Side-chain replacements in an antibody against a FeoA-like protein

The target, a ferrous iron transporter FeoA-like domain-containing protein: MDKNLISHLQEGETATIAALHGGCVFQNRLRGFGITEGKKVRMVAKHPLSGPLVLEVEHRQVTIGRGMAQKIKVTRES

The starting antibody Fv: VH: EVTLKESGPALVKPTQTLTLTCTFSGFSPSTRVPSDGWIRQPPGKALEWLANIGRLGSKFYNPSLKNRLTISKDTSKNQVVLTMTNMDPVDTATYYCARTLYNGESVWGQGTMVTVSS VL: DIQMTQSPSSLSASVGDRVTITCLASEDIDGYLAWYQQKPGKAPKLLIYAADNLHSGVPSRFSGSGSGTDYTLTISSLQPEDFATYYCQQLGITPFTFGGGTKVEIK

Predicted starting complex, target first:
Amino acid sequence: MDKNLISHLQEGETATIAALHGGCVFQNRLRGFGITEGKKVRMVAKHPLSGPLVLEVEHRQVTIGRGMAQKIKVTRES
Amino acid sequence: EVTLKESGPALVKPTQTLTLTCTFSGFSPSTRVPSDGWIRQPPGKALEWLANIGRLGSKFYNPSLKNRLTISKDTSKNQVVLTMTNMDPVDTATYYCARTLYNGESVWGQGTMVTVSS
Amino acid sequence: DIQMTQSPSSLSASVGDRVTITCLASEDIDGYLAWYQQKPGKAPKLLIYAADNLHSGVPSRFSGSGSGTDYTLTISSLQPEDFATYYCQQLGITPFTFGGGTKVEIK
Repeated sequence: MDKNLISHLQEGETATIAALHGGCVFQNRLRGFGITEGKKVRMVAKHPLSGPLVLEVEHRQVTIGRGMAQKIKVTRES
Repeated sequence: EVTLKESGPALVKPTQTLTLTCTFSGFSPSTRVPSDGWIRQPPGKALEWLANIGRLGSKFYNPSLKNRLTISKDTSKNQVVLTMTNMDPVDTATYYCARTLYNGESVWGQGTMVTVSS
Repeated sequence: DIQMTQSPSSLSASVGDRVTITCLASEDIDGYLAWYQQKPGKAPKLLIYAADNLHSGVPSRFSGSGSGTDYTLTISSLQPEDFATYYCQQLGITPFTFGGGTKVEIK
């Protein structure tokens, strides 16, 4: 029920990355993929069960697992 | 289950635009196909990824070939099309199409050799 | 862009030998790595996906391992039909870069 988790975006939906949780190693990996606070993100594909998420960030396709996704908060534009 | 076949010209002159078509045939589980794309291989050299197009039409390009590539798809014909502008002899390569599933599995076409020469 | 450094660039081995090929990613790719076999004049053939999953129809002598930045393809007992060039590819973030390849020659 956390509306602000990136995993709750529907395919095609865009949002702004609001917060990264987790430790330094995790956050550094996300920053290497361009996933940082303030960046726009779009959900490209998601498995209906617990498969990975495919995101668009700054014209790049990025794959992340559901465990990583639990640590990424977004702000939707409505 | 699904097969891919590349088609297009075998010979292109410098400065011309290359158009390649990938045609999909056979059965594919629709929930497992995140993106289709193109890879090339110059003779005797390593593979180079060119572009992908996602199920909802998101497009991703190799930035080293920026502004030369356009990828599109025609779902009614089961086709993915790549155009590459301003061809040069260094672009001589075998061009492959491939379908990549979100789990990392892939299926490749046989490839088509494109020679760029005057 | 993530650079994939594949080693060795070539090797010679005898039938029955254990062969190990490595790929080093310049950044953590979280196991989103594939291995391909390519024979002259043919398209690449998928061997391993997601670092360690054997693709359907691939002989069990092929295996993949690794995590983070370091990945390995192993052929436990080299066969004559394994003469080929092998490539890794990272699939974590575009551009989906390939290693430079490893040519395996059988003595």

The site centres on a target strand running from Arg60 to Ile64, with helix residues Arg29 and Phe33 near the light chain (LC) and Glu11, His47 and Glu56 near the heavy chain (HC). Antibody residues carry HC or LC, unprefixed residues are the target's, and numbering is sequential along each chain. All structures and binding effects here, however plausible, are predictions rather than measurements.

1. What does HC P34L do in CDR-H1, where the proline has no stable contact with the target? Computed binding goes down sharply relative to the start, our first working design. The variant has no reliable pose, so contacts cannot explain the loss.

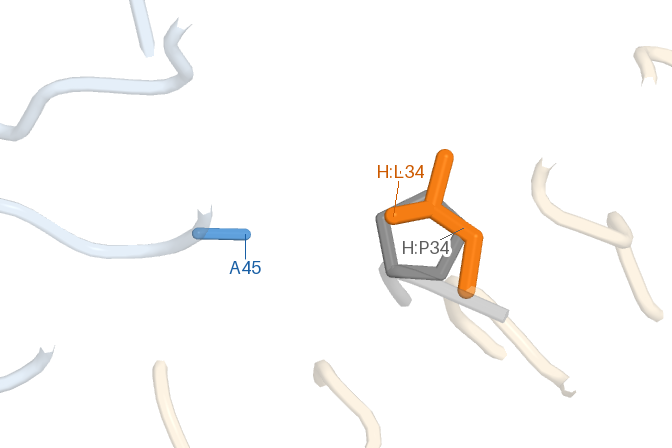
HC P34L overlaid on the earlier pose near target Ala45, with the old side chain gray, the new one orange and target residues blue. Dashes in these pictures mark polar contacts in a single prediction; the text follows the consensus of the predictions, so the two can differ.

2. How does LC Y32F fare, removing the hydroxyl from a CDR-L1 tyrosine that rests against Thr63? The modelled interface improves, and this becomes the working design. Phenylalanine touches Pro52 and Ile64 as well as Thr63, suggesting that this largely nonpolar patch prefers a plain ring. Elsewhere, HC Arg32 gains a salt bridge to Glu11, while HC Asn52 and HC Ser58 gain hydrogen bonds to Gln61 and Glu56, respectively.

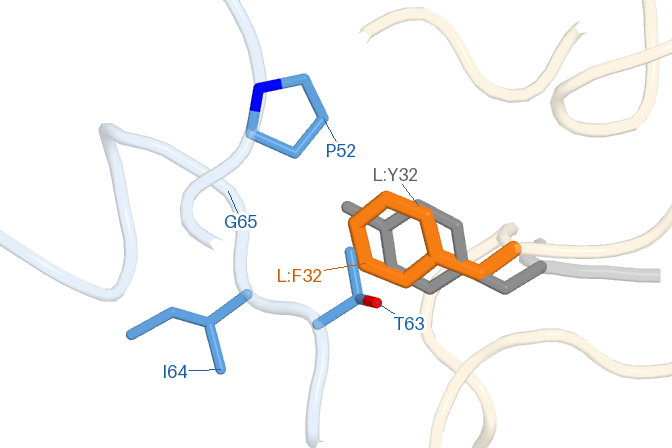
LC Y32F with target Pro52, Thr63, Ile64 and Gly65.

3. What does HC P34L do now that the proline grazes Val44, Ala45 and Val54? The modelled interface again deteriorates badly. No dependable pose emerges, leaving the cause open.

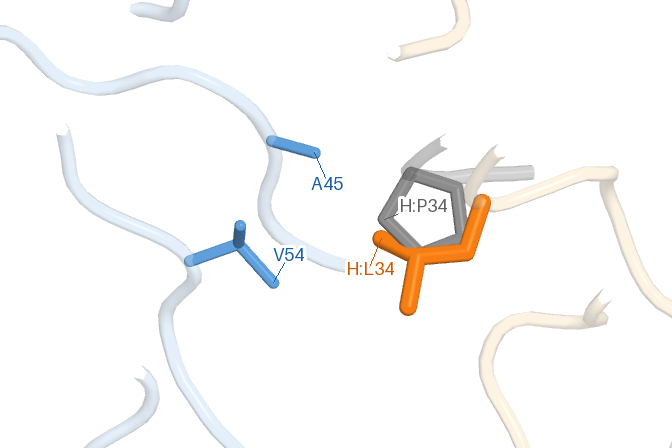
HC P34L overlaid on the earlier pose beside target Ala45 and Val54.

4. What happens with HC N52R, at the CDR-H2 asparagine that hydrogen-bonds to Gln61? Computed binding goes down. The antibody adopts a different pose, in which arginine forms a salt bridge with Glu11, bonds to the Lys46 backbone and touches Pro48. These contacts apparently do not repay the loss of the earlier arrangement.

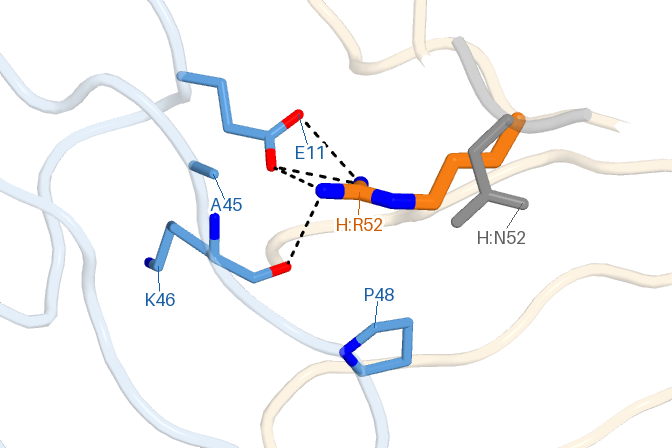
HC N52R, with the earlier antibody overlaid on the new pose, near target Glu11, Lys46 and Pro48.

5. How does LC I93S affect CDR-L3, where isoleucine nestles against Phe33, Arg60 and Val62? Computed binding drops steeply, and the antibody cannot be placed with confidence. Serine is probably too small and polar to cover this hydrophobic surface.

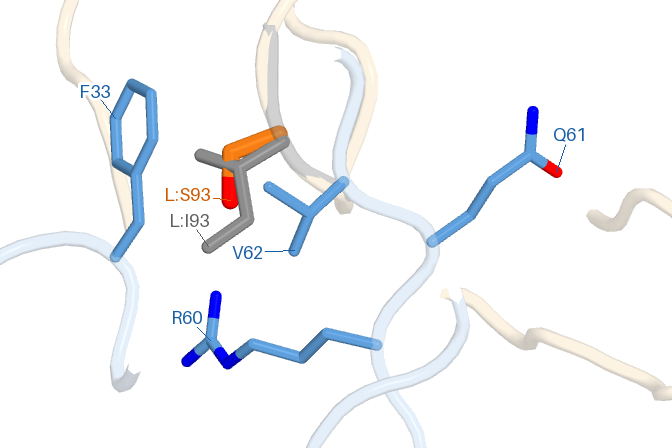
LC I93S overlaid on the earlier pose near target Phe33, Arg60 and Val62.

6. What follows from HC S58P, replacing the CDR-H2 serine bonded to Glu56? The modelled interface deteriorates severely, with no trustworthy pose. Proline removes the hydroxyl and constrains the backbone, and either could be responsible.

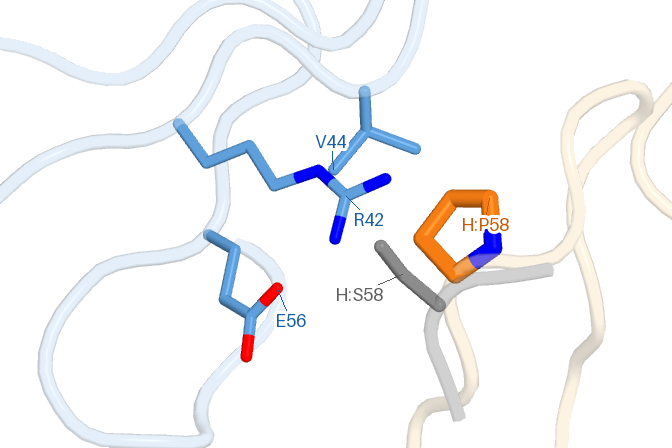
HC S58P overlaid on the earlier pose near target Arg42, Val44 and Glu56.

7. What about LC G92L, at a CDR-L3 glycine whose backbone hydrogen-bonds to that of Thr63? Computed binding goes up substantially, and the replacement joins the working design. Leucine keeps the backbone bond and reaches Phe33, and LC Asp28 gains a backbone hydrogen bond to Arg29. Covering the aromatic ring likely helps outweigh two lost hydrogen bonds, from HC Asn52 to Gln61 and from LC Leu91 to Thr63.

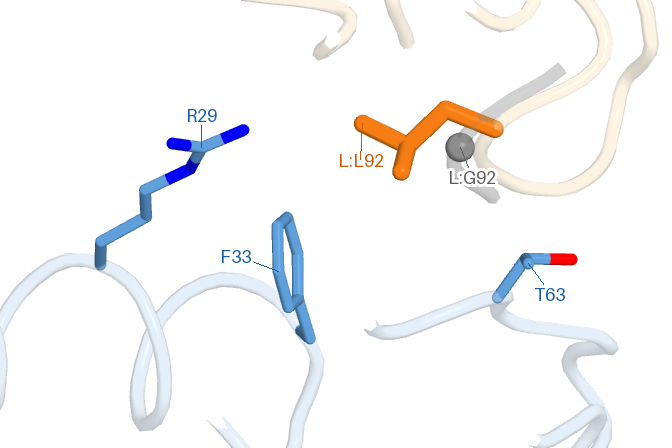
LC G92L with target Arg29, Phe33 and Thr63.

8. What does LC D28Y change in CDR-L1, where aspartate meets Arg29 through packing, a salt bridge and a backbone hydrogen bond? Computed binding holds about level, and the working design stays as it is. Tyrosine retains only the packing. Its broad ring against the arginine may compensate for the lost polar bonds.

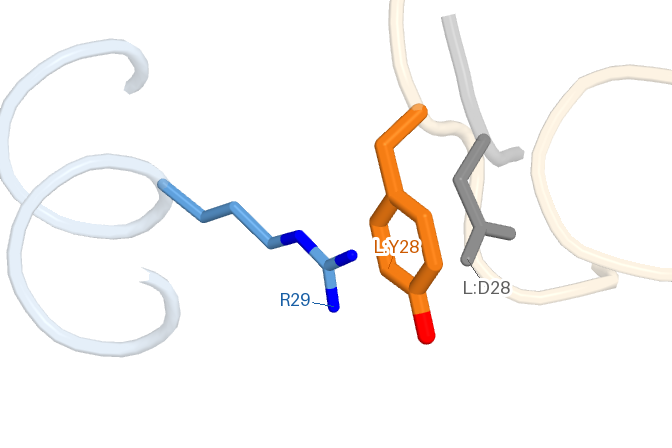
LC D28Y with target Arg29.

9. How does HC F60Y fare, adding a hydroxyl to the CDR-H2 ring that lies against Glu56, His59, Arg60 and Gln61? The modelled interface deteriorates. Tyrosine touches the same residues, while HC Leu56 shifts from Glu11 to Arg42. The contacts offer no clear cause, though the hydroxyl may be partly buried without a partner.

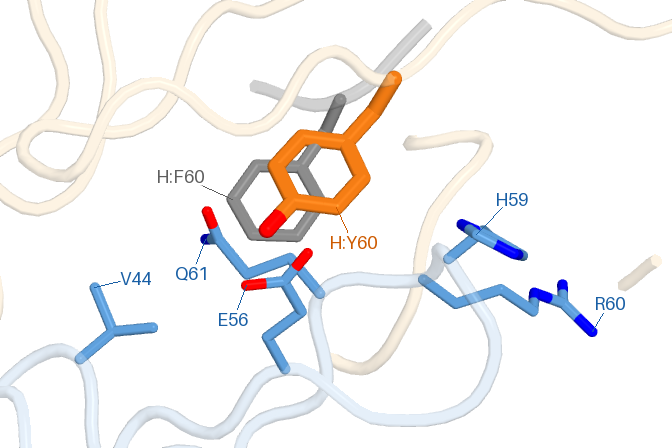
HC F60Y with target Glu56, His59, Arg60 and Gln61.

10. What if LC I93Y puts an aromatic ring where isoleucine meets Phe33, Arg60 and Val62? Computed binding falls a long way. Yet tyrosine keeps those neighbours, and the LC Leu91 backbone regains its bond to Thr63. The contacts do not explain the fall, which may reflect a poor match of shape.

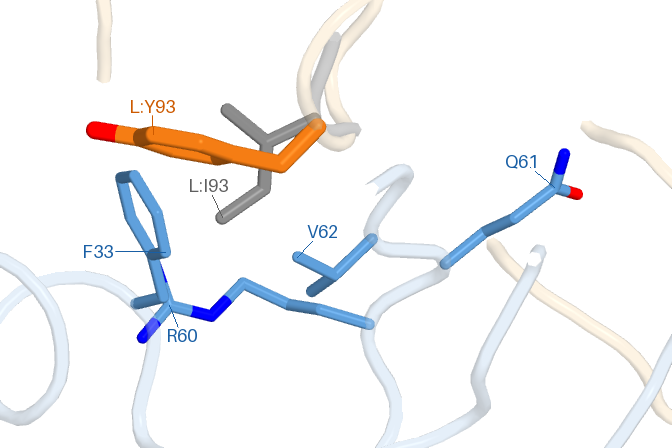
LC I93Y with target Phe33, Arg60 and Val62.

11. What comes of HC S58Y, exchanging the serine bonded to Glu56 for a larger hydroxyl-bearing residue? The modelled interface deteriorates greatly, and no convincing pose is found. Tyrosine holds its hydroxyl much farther from the backbone, and its ring probably crowds the site.

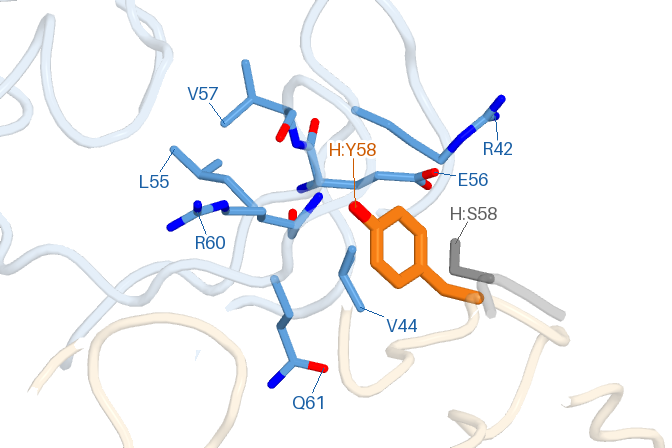
HC S58Y overlaid on the earlier pose near target Arg42, Val44, Glu56 and Gln61.

12. Does HC V33I matter, at a CDR-H1 valine with no lasting target contact? Computed binding is essentially unchanged, and the replacement is not kept. Isoleucine only brushes Ala45, presumably too lightly to count.

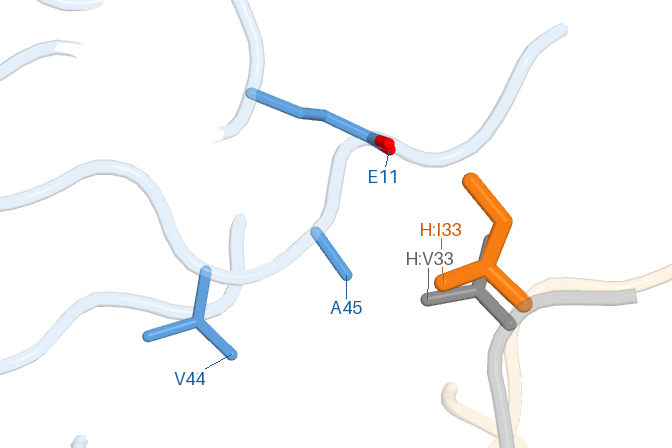
HC V33I with target Glu11, Val44 and Ala45.

13. What is the effect of LC F96V, at the CDR-L3 phenylalanine that leans on Gln61? Computed binding goes down heavily. Valine makes no consistent contact with the target, so the ring's reach seems necessary here.

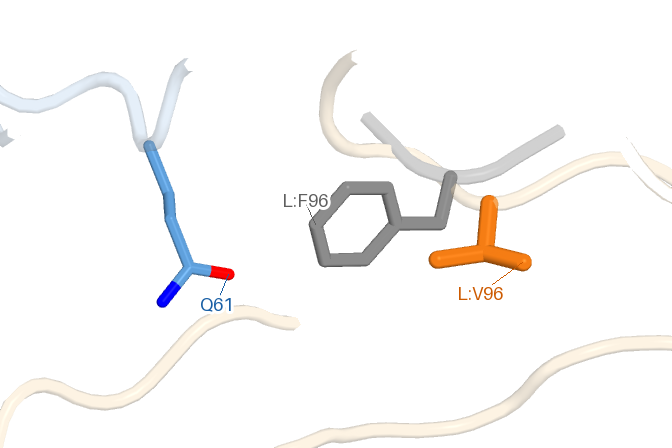
LC F96V with target Gln61.

14. How does LC I93N fare, placing an amide where isoleucine contacts Phe33, Arg60 and Val62? The modelled interface deteriorates drastically, leaving the pose uncertain. Asparagine is fairly close to isoleucine in size, which suggests that nonpolar character matters at this position.

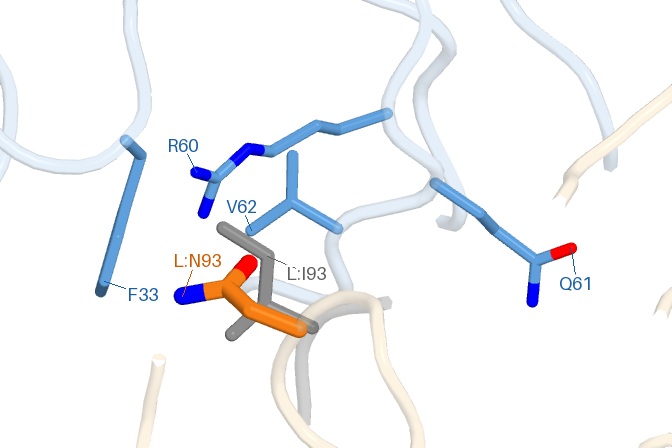
LC I93N overlaid on the earlier pose near target Phe33, Arg60 and Val62.

15. What happens when HC S58T adds a methyl group to the serine that bonds with Glu56? There is a large drop in computed binding. Threonine presses against Val44 and Glu56 but lacks the hydrogen bond. Together with the proline and tyrosine variants, this points to a tight spot that needs a small, precisely placed hydroxyl.

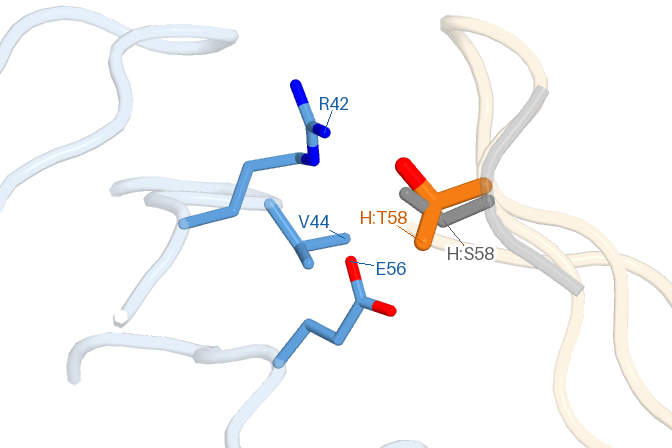
HC S58T with target Arg42, Val44 and Glu56.

16. And LC I93V, which trims one carbon from the isoleucine against Phe33, Arg60 and Val62? Computed binding goes down sharply. Valine loses Phe33 and merely skims Arg60, Gln61 and Val62. Being hydrophobic is apparently not enough without isoleucine's length and shape.

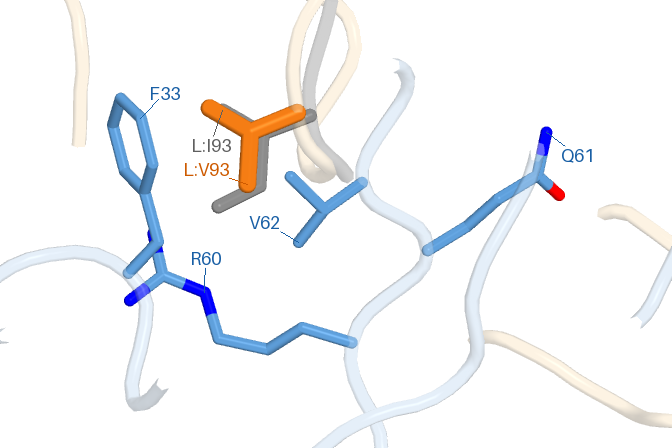
LC I93V with target Phe33, Arg60, Gln61 and Val62.

17. What does HC Y102L do in CDR-H3, where tyrosine touches His47 and Pro48 and makes a backbone hydrogen bond to His47? The modelled interface improves, and the variant becomes the working design. Leucine settles against Ala45, Lys46, His47 and Pro52. HC Pro34 now rests on Val54, and the bonds from HC Asn52 to Gln61 and LC Leu91 to Thr63 return. The smaller side chain may let the surrounding loops sit closer.

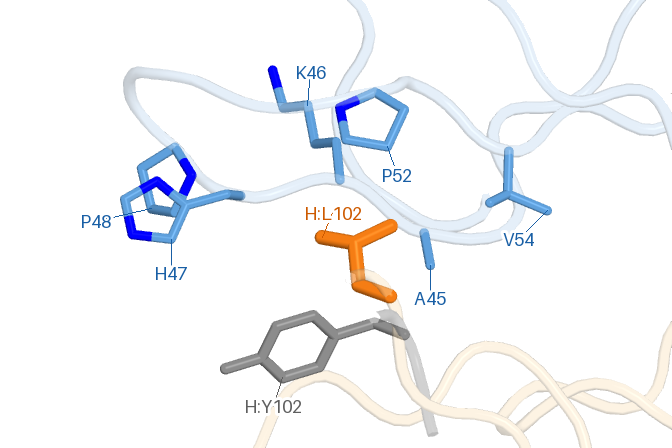
HC Y102L with target Ala45, Lys46, His47, Pro48 and Pro52.

18. How does HC P34L fare in this setting, with the proline against Val54? Computed binding stays about the same, so the proline remains. Leucine also contacts Val54, but HC Asn52 loses its bond to Gln61 and HC Leu102 loses Ala45 and Lys46. The same replacement was very costly earlier, so HC Y102L may have made room for it.

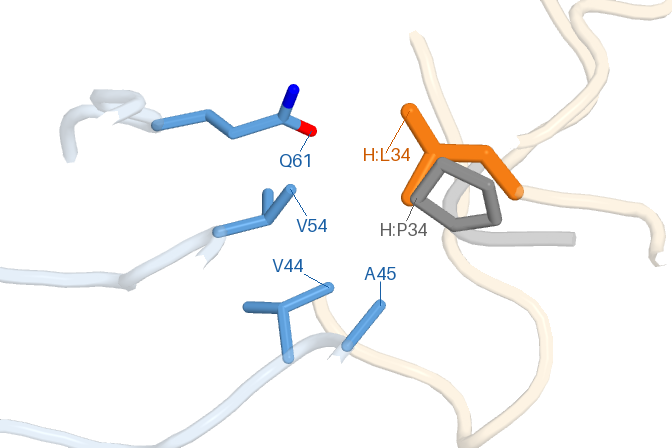
HC P34L with target Val44, Ala45, Val54 and Gln61.

The best design combines LC Y32F + LC G92L + HC Y102L. Its computed binding is far above that of the start, and its interface is predicted with confidence.

Its sequence: VH: EVTLKESGPALVKPTQTLTLTCTFSGFSPSTRVPSDGWIRQPPGKALEWLANIGRLGSKFYNPSLKNRLTISKDTSKNQVVLTMTNMDPVDTATYYCARTLLNGESVWGQGTMVTVSS VL: DIQMTQSPSSLSASVGDRVTITCLASEDIDGFLAWYQQKPGKAPKLLIYAADNLHSGVPSRFSGSGSGTDYTLTISSLQPEDFATYYCQQLLITPFTFGGGTKVEIK

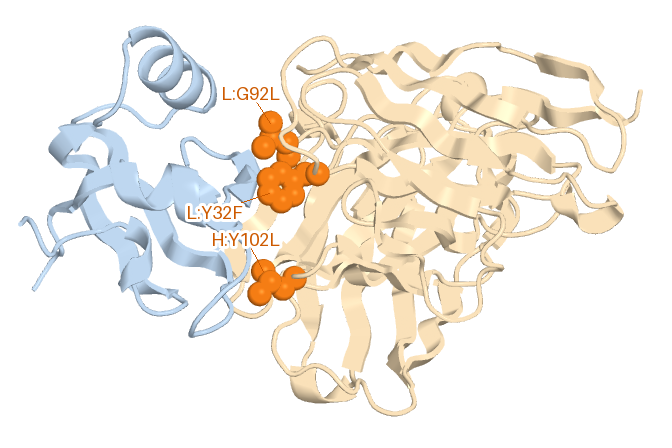
The final complex, with the target pale blue, the antibody pale orange and the side chains changed by LC Y32F + LC G92L + HC Y102L as orange spheres.

The predictions favor a binder whose CDR-L3 hydrogen-bonds along the target strand, with LC Leu91 and LC Leu92 at Thr63 and LC Thr94 at Gln61. Around those bonds they favor well-fitted nonpolar side chains: leucine at LC 92 and isoleucine at LC 93 against Phe33, phenylalanine at LC 32 and leucine at HC 102 around Pro52, and phenylalanines at LC 96 and HC 60 against Gln61. Among the polar contacts, they strongly prefer serine at HC 58 beside Glu56, whereas tyrosine can stand in for the salt-bridging LC Asp28.

They argue against shorter, polar or aromatic residues at LC 93, bulk or proline at HC 58, a small side chain at LC 96, ring hydroxyls at LC 32 and HC 60, and arginine at HC 52. Leucine at HC 34 is tolerated only in the design with HC Leu102, and even there it brings no predicted gain.